A nanobody against adenosylmethionine decarboxylase

The target is adenosylmethionine decarboxylase from Pseudomonadota, an enzyme of polyamine biosynthesis. Its sequence is: MDGLHLTADLYDCQCPAAWLVDAQALAALCNQAVADAGLTRMHDSWVPFPGHNGQPGGVTGVVLLAESHVAIHTWPELGHVTLDVYVCNFSGDNSAKAQQVVDTLVGALQPRRCQHQRLQRGSLQTGQGTAAGLPR

The site is a largely helical surface, where target Pro16, Trp19, Ala25, Ala28, Leu29 and Ala108 offer nonpolar groups and target Gln32, Asp36 and Thr104 offer polar ones.

The binder is a 113-residue nanobody, and the first lead has this sequence: DVQLVESGGGLVQPGGSLRLSCAASESIFRSYGMAWYRQGPGEQRELVAVIFADGTTYYADSVKGRFTISRDNAKNMVYLLMSNLRPEDTAVYYCNRLNRPPWGQGTQVTVSS

Backbone model:
């Protein structure tokens, strides 16, 4: 099964603070991004981390899709987010939808710097690694 | 594809108000999140306000309490009501589907005495 795994590391996000510290708010953002891309959410799960010195901790969560997922983790003390979108991809349609989820989340989270990876998973054709496939 | 046309910008004094409008072609509305972004001179485009399909809203800290985003899905319109405007609100304002190209031309807001 040929799969596409997109990752994004987001640094110094300038977004509304709720999306970094509030599990319900981050869930709403991710679920909207999935819906906007035309993907179908099956389940989602969200866990807030404990805070430090009276400051709220981050959130980790996942949106489960029929054959795929979105996973995200926040560090509000740094303004950092890591996220990934995995889809089973037999066509460009799922690849475009996965990229749209990434673009929506990046546009909402407003990082000052980000680093992207694009990984092909389970391919029978080798030699097309992530170093050659920049996102966009 | 979807066309978004921003309007309602202009020159306003500090403390003043403006209402921006965003008209979309008929094909996009019902289930999309919509946002306003702005870009000041020499700056990166920044998120100002978001309204989700269910009506839930979020605001950048710099505008919270002063700006209100709203939508009228029947008319394919999104609005940004800006009040208590400050010189740092000067920017080109863009409406968009949460960072989904293409971008419109935007509408210029200038806050100056």
């Amino acid at each position: 099964m040929d799969g596409l795994h997109l990752t994004a590391d987001l640094y110094d996000c300038q977004c509304p603070a709720a999306w970094l510290v509030d599990a319900q708010a981050l869930a709403a953002l991710c679920n909207q991004a999935v819906a906007d891309a035309g993907l179908t959410r099956m389940h989602d799960s969200w866990v807030p981390f404990p805070g430090h010195n009276g400051q709220p901790g981050g959130v980790t969560g996942v949106v489960l899709l029929a054959e795929s997922h979105v996973a995200i983790h926040t560090w509000p003390e740094l303004g950092h987010v890591t996220l990934d979108v995995y889809v089973c991809n037999f066509s460009g349609d799922n690849s475009a939808k996965a990229q749209q989820v990434v673009d929506t989340l990046v546009g909402a989270l407003q990082p000052r710097r980000c680093q992207h990876q694009r990984l092909q998973r389970g391919s029978l054709q080798t030699g097309q690694g992530t170093a050659a496939g920049l996102p966009r | 594809d979807v066309q978004l046309v921003e309007s309602g910008g202009g020159l306003v004094q500090p403390g003043g108000s403006l209402r921006l409008s965003c008209a979309a072609s008929e094909s996009i509305f019902r289930s999309y999140g919509m946002a306003w972004y702005r870009q000041g001179p020499g700056e990166q485009r920044e998120l100002v306000a978001v309204i989700f399909a269910d009506g839930t809203t979020y605001y950048a800290d710099s505008v919270k309490g002063r700006f209100t985003i709203s939508r009228d899905n029947a008319k394919n319109m999104v609005y940004l009501l800006m009040s208590n405007l400050r010189p740092e609100d000067t920017a080109v304002y863009y409406c968009n589907r949460l960072n989904r190209p293409p971008w419109g031309q935007g509408t210029q807001v200038t806050v100056s005495s």

Residues are numbered sequentially along each chain, without an antibody scheme, and the binder's recognition loops are called CDR1, CDR2 and CDR3. All structures and binding effects described here are computed, and none has been tested by experiment.

Mutant 1. For binder tyrosine 32 to aspartate, tyrosine 59 to lysine and leucine 98 to phenylalanine, the predicted outcome is a large loss of affinity. In the current lead, Tyr32 of CDR1 rests against target Asp36, Tyr59 of CDR2 grazes target Pro16, and Leu98 of CDR3 meets target Thr104. An aspartate beside target Asp36 may be repelled, but the mutant has no reliable pose in which to check this.

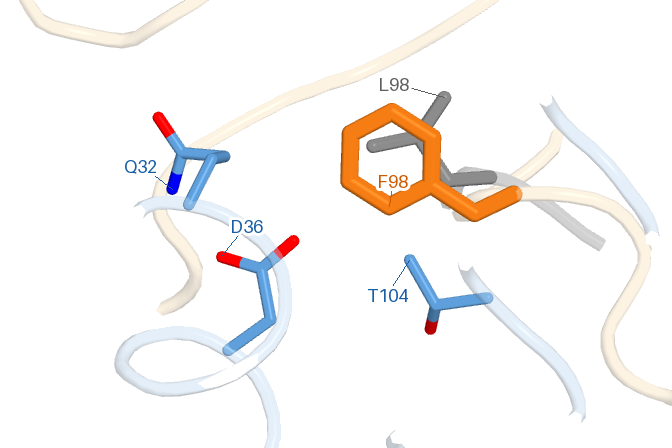
Leucine 98 to phenylalanine is laid onto the lead's pose, with the old side chain gray, the new one orange, and target Gln32, Asp36 and Thr104 blue. Here and below, any dashes link polar atoms that lie close in one sampled model; the description keeps to bonds found in a majority of the models.

Mutant 2. With tyrosine 32 to lysine, alanine 53 to serine and tyrosine 58 to valine, the binder's predicted hold is weaker. Binder Lys32 adds a hydrogen bond to the backbone of target Asp36, and binder Ser53 adds one to target Gln32. In CDR2, Val58 keeps target Trp19 but trades Ala25 for Pro16. Losses elsewhere may outweigh the new bonds: binder Asn99 releases the backbone of target Asp103, and binder Leu47 leaves target Ala108 for Pro16.

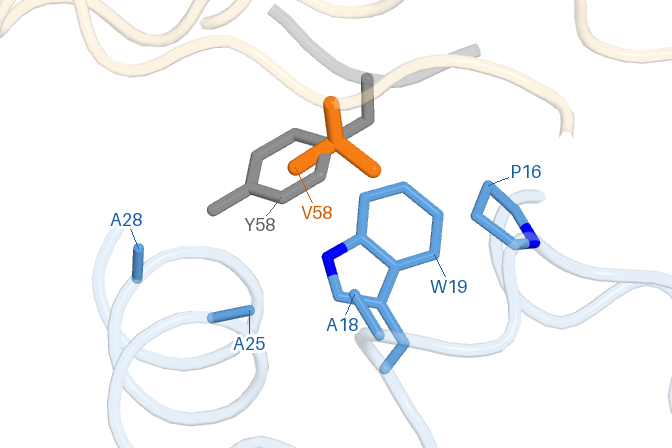
Tyrosine 58 to valine is shown with target Pro16, Trp19 and Ala25.

Mutant 3. The computed effect of glycine 33 to phenylalanine, alanine 53 to arginine and tyrosine 58 to valine, judged against the current lead, is a reduction in binding. Binder Gly33 offers a backbone hydrogen bond to target Asp36, whereas the new ring spreads over target Leu29, Gln32, Ala33, Asp36 and Thor104. Binder Arg53, however, loses alanine's backbone bond to target Gln32 and finds no lasting partner, which may cost more than the ring repays.

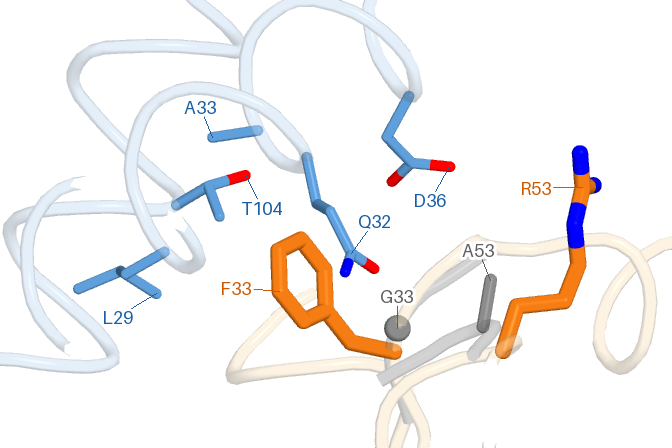
Glycine 33 to phenylalanine and alanine 53 to arginine are shown with target Leu29, Gln32 and Asp36.

Mutant 4. With tyrosine 58 to tryptophan, asparagine 99 to lysine and arginine 100 to valine applied, binding is expected to be greatly reduced. In the current lead, Tyr58 lies on target Trp19 and Ala25, Asn99 bonds to the target backbone at Asp103, and Arg100 leans on target Gln100. The mutant cannot be placed with confidence, so crowding by the larger ring and disruption of CDR3 remain conjectures.

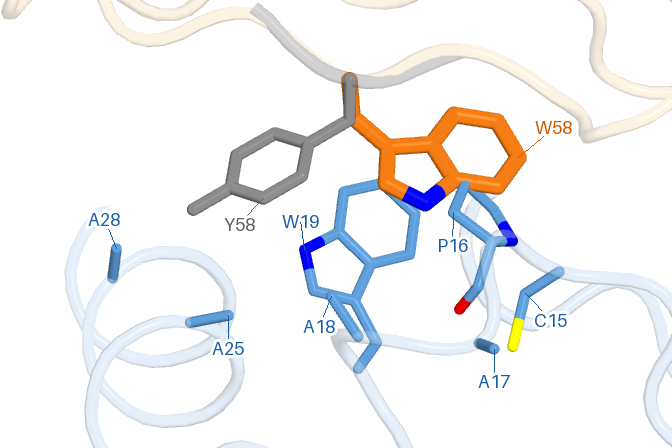
Tyrosine 58 to tryptophan is laid onto the lead's pose near target Pro16, Trp19 and Ala25.

Mutant 5. Under tyrosine 32 to isoleucine, glycine 33 to serine and tyrosine 59 to threonine, the interaction is predicted to be strongly disfavoured. Both CDR1 residues that meet target Asp36 change, as does the binder ring near target Pro16. Short, branched side chains may be poor replacements for flat tyrosines, although no dependable complex emerges to show it.

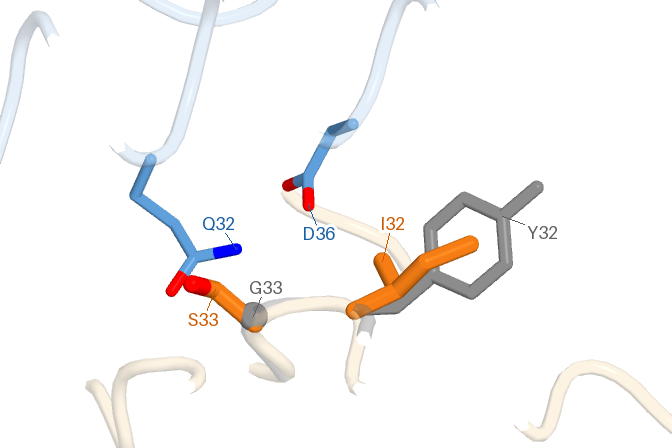
Glycine 33 to serine and tyrosine 32 to isoleucine are laid onto the lead's pose beside target Gln32 and Asp36.

Mutant 6. The form carrying glycine 33 to glutamate, asparagine 99 to glutamine and arginine 100 to serine is modelled to grip far less tightly. Its position on the target is uncertain. Glutamate would bring a like charge toward target Asp36, the longer glutamine could misplace the amide that bonds to target Asp103, and serine may fall short of target Gln100.

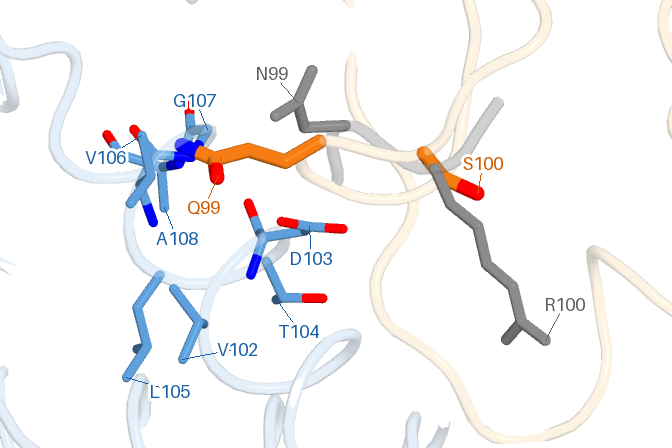
Asparagine 99 to glutamine and arginine 100 to serine are laid onto the lead's pose near target Asp103, Thr104 and Gly107.

Mutant 7. For tyrosine 32 to phenylalanine, glycine 33 to phenylalanine and tyrosine 59 to threonine, the prediction is a steep loss of affinity. Adjacent nonpolar rings would now face charged target Asp36, and no credible pose results. Binder Phe33 does find a place in mutant 3, so its bulk alone is an unlikely explanation.

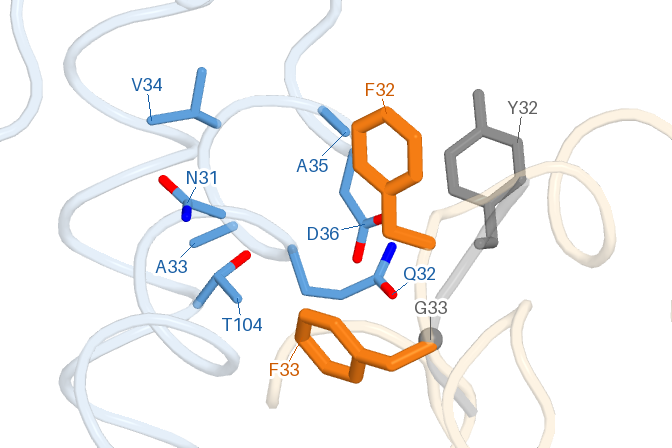
Glycine 33 and tyrosine 32, each changed to phenylalanine, are laid onto the lead's pose near target Gln32 and Asp36.

Mutant 8. In the mutant with phenylalanine 52 to valine, alanine 53 to glutamate and tyrosine 59 to phenylalanine, the computed hold is much weaker. In the current lead's CDR2, Phe52 nestles among target Trp19, Ala28, Leu29 and Gln32, while Ala53 bonds to that same glutamine. Valine probably cannot span this patch, though the mutant's own contacts are unresolved.

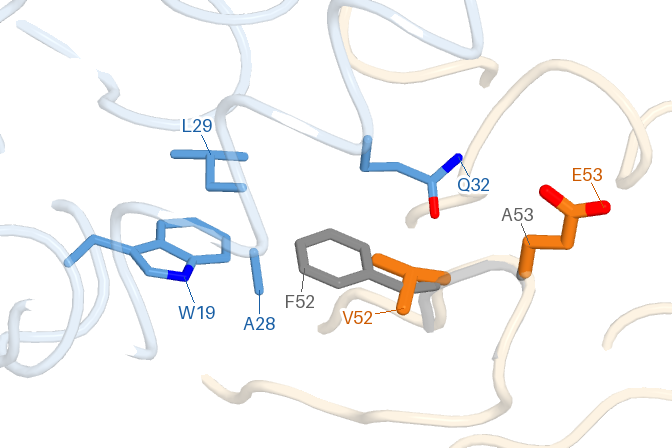
Phenylalanine 52 to valine and alanine 53 to glutamate are laid onto the lead's pose with target Trp19, Ala28, Leu29 and Gln32.

Mutant 9. The predicted effect of tyrosine 58 to leucine, tyrosine 59 to tryptophan and arginine 100 to isoleucine is a large reduction in binding. Polar groups disappear from binder residues that meet target Trp19, Pro16 and Gln100, respectively. Greater hydrophobicity does not ensure a fit, and without a trustworthy pose the cause stays open. The starting design remains the current lead.

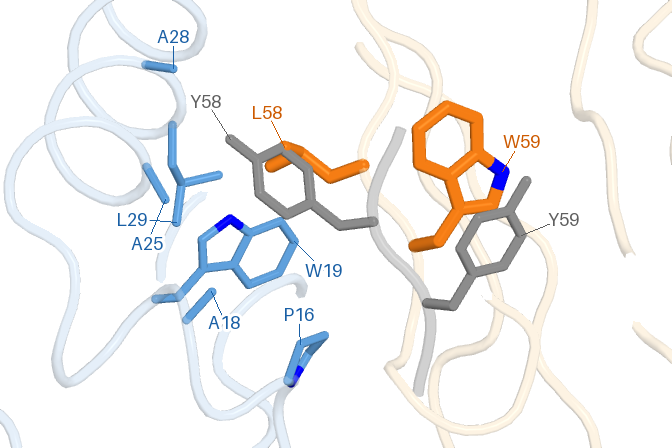
Tyrosine 58 to leucine and tyrosine 59 to tryptophan are shown with target Pro16, Trp19 and Ala25.

Mutant 10. With isoleucine 28 to asparagine, glycine 33 to alanine and tyrosine 58 to valine applied, predicted binding is enhanced. Binder Ala33 touches target Gln32 and directs its backbone hydrogen bond there instead of to Asp36, while binder Asn28, like the isoleucine, makes no lasting contact. Binder Val58 sits on target Pro16 and Trp19, and binder Thr56 reaches target Ala28. Binder Tyr32 leaves target Asp36, and binder Leu47 gains target Pro16 while giving up Ala108 and a bond to Gln110. Since Val58 also occurs in mutants 2 and 3, the benefit appears to depend on the combination. All three substitutions carry forward as the current lead.

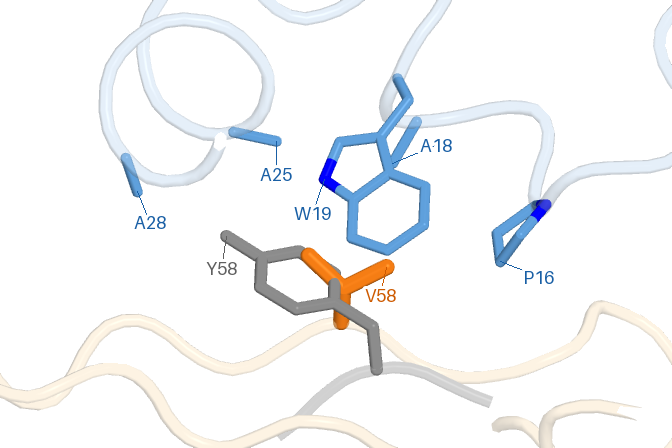
Tyrosine 58 to valine is shown among target Pro16, Trp19, Ala25 and Ala28.

Mutant 11. Under threonine 56 to asparagine, tyrosine 59 to glycine and leucine 98 to valine, the modelled interaction is heavily disfavoured. Binder Thr56 supplies the new contact with target Ala28, and binder Leu98 now only brushes target Trp19, Leu29 and Ala108. Valine would have less reach still, and glycine may loosen CDR2, but no firm pose supports either inference.

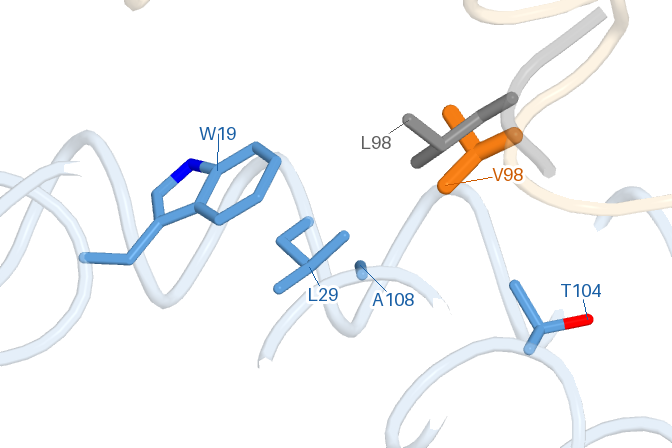
Leucine 98 to valine is shown with target Trp19, Leu29, Thr104 and Ala108.

Mutant 12. The form with phenylalanine 52 to methionine and leucine 98 to aspartate is predicted to grip much less tightly. Both positions face target Trp19 and Leu29 in the current lead. The mutant's placement is unclear, but a flexible chain plausibly covers this surface less well than a ring, and burying a carboxylate there would be costly.

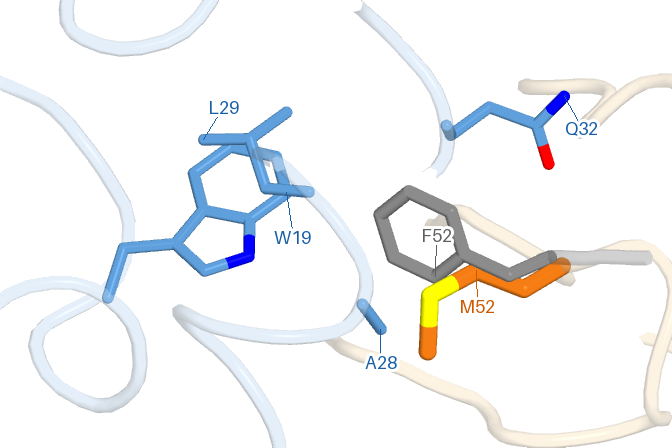
Phenylalanine 52 to methionine is laid onto the lead's pose with target Trp19, Ala28, Leu29 and Gln32.

Mutant 13. For valine 50 to tyrosine and arginine 100 to leucine, the computed outcome is a large loss of affinity. In CDR2, Tyr50 keeps valine's contact with target Trp19 and adds Leu29, while binder Leu100 skims target Gln100 much as arginine does, along with Asp103 and Thr104. The binder shifts, regaining contacts with target Asp36, Thr104 and Gln110, but its Phe52 loses target Trp19, its Thr56 loses target Ala28, and its Ala33 no longer bonds to target Gln32. The larger residue at position 50 may be displacing well-seated neighbours.

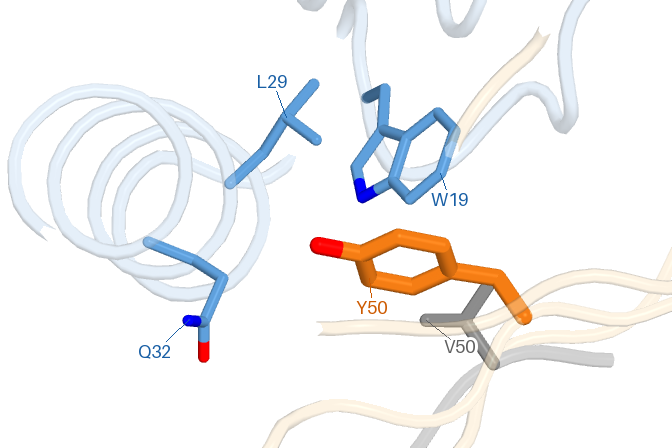
Valine 50 to tyrosine is shown with target Trp19, Leu29 and Gln32.

Mutant 14. With phenylalanine 52 to isoleucine and tyrosine 59 to glycine, the binder's expected hold is far weaker. One ring is removed from the patch around target Trp19 and Leu29, another from beside target Pro16, and no convincing complex forms. As in mutants 8 and 12, a nonpolar replacement for binder Phe52 seems insufficient, though accompanying substitutions cloud each case.

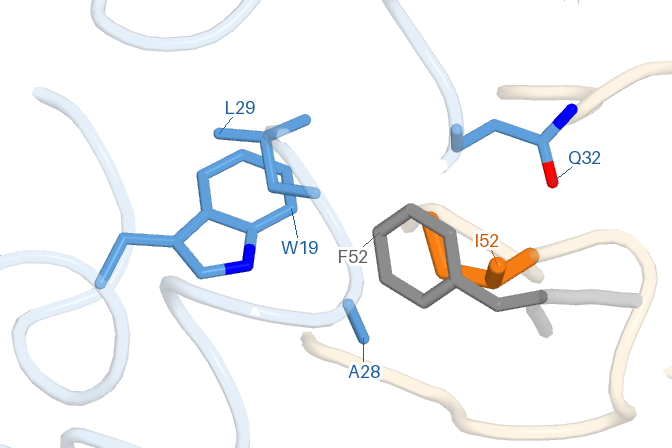
Phenylalanine 52 to isoleucine is shown with target Trp19, Ala28, Leu29 and Gln32.

Mutant 15. The predicted effect of alanine 53 to serine and leucine 98 to phenylalanine, judged against the current lead, is an improvement in binding. Binder Phe98 settles against target Trp19, Leu29 and Ala108, which leucine scarcely reaches. Binder Ser53 keeps the backbone bond to target Gln32 and adds another through its hydroxyl. Binder Val58 gains target Ala25 and binder Asn99 bonds to the backbone of target Thr104, although binder Ala33 loses its bond to target Gln32. Phe98 and Ser53 appear separately in mutants 1 and 2, so their value probably depends on context. Both carry forward.

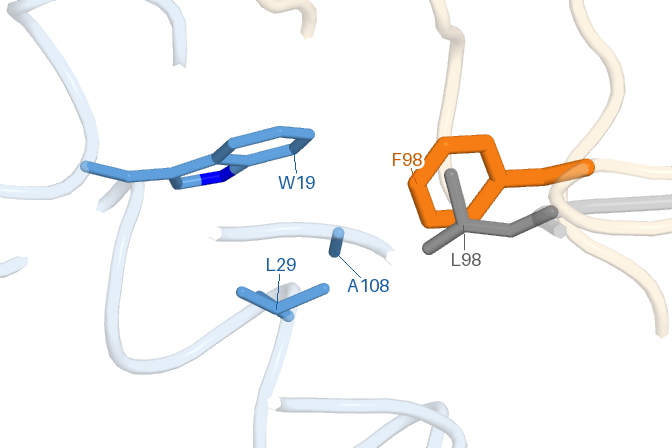
Leucine 98 to phenylalanine is shown with target Trp19, Leu29 and Ala108.

The best design overall is mutant 15, which carries Asn28, Ala33, Ser53, Val58 and Phe98 and is predicted to bind far better than the start. Its sequence is: DVQLVESGGGLVQPGGSLRLSCAASESNFRSYAMAWYRQGPGEQRELVAVIFSDGTTVYADSVKGRFTISRDNAKNMVYLLMSNLRPEDTAVYYCNRFNRPPWGQGTQVTVSS

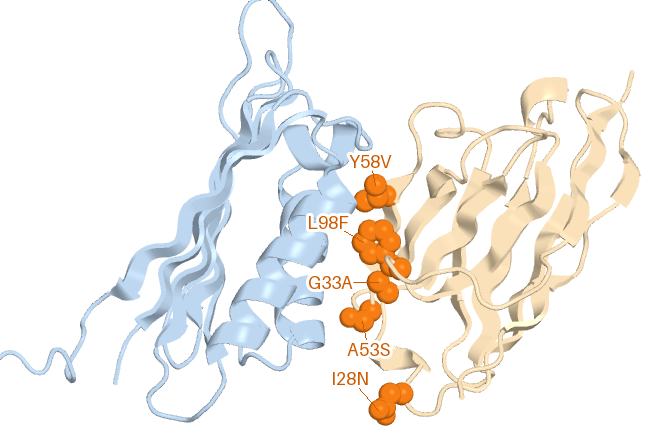
The final complex shows the target in pale blue and the binder in pale orange, with side chains that differ from the start as orange spheres.

The predictions favour a binder that closely covers target Trp19 and its nonpolar surroundings. Binder Phe52 and Phe98 supply rings that span target Trp19 and Leu29, supported by aliphatic side chains at binder positions 47, 50 and 58 and by threonine at 56. Target Gln32 suits small partners, namely binder Ala33 for contact and binder Ser53 for hydrogen bonding, helped by the backbone of binder Ser31. The confidently modelled final interface also has a salt bridge from binder Arg97 to target Asp36, and hydrogen bonds from binder Asp61 and Asn99 to the target backbone at Ala17 and Thr104, respectively.

In the binder, the predictions disfavour losing the ring at 52, adding bulk at 50, and placing acidic residues at 32, 33 or 98 or long charged ones at 53. Every mutant that replaces binder Tyr32, Tyr59, Asn99 or Arg100 also fares worse, a pattern that the faint contact of Tyr59 leaves unexplained for that position. Because no substitution is tried alone, these preferences are inferences from combinations.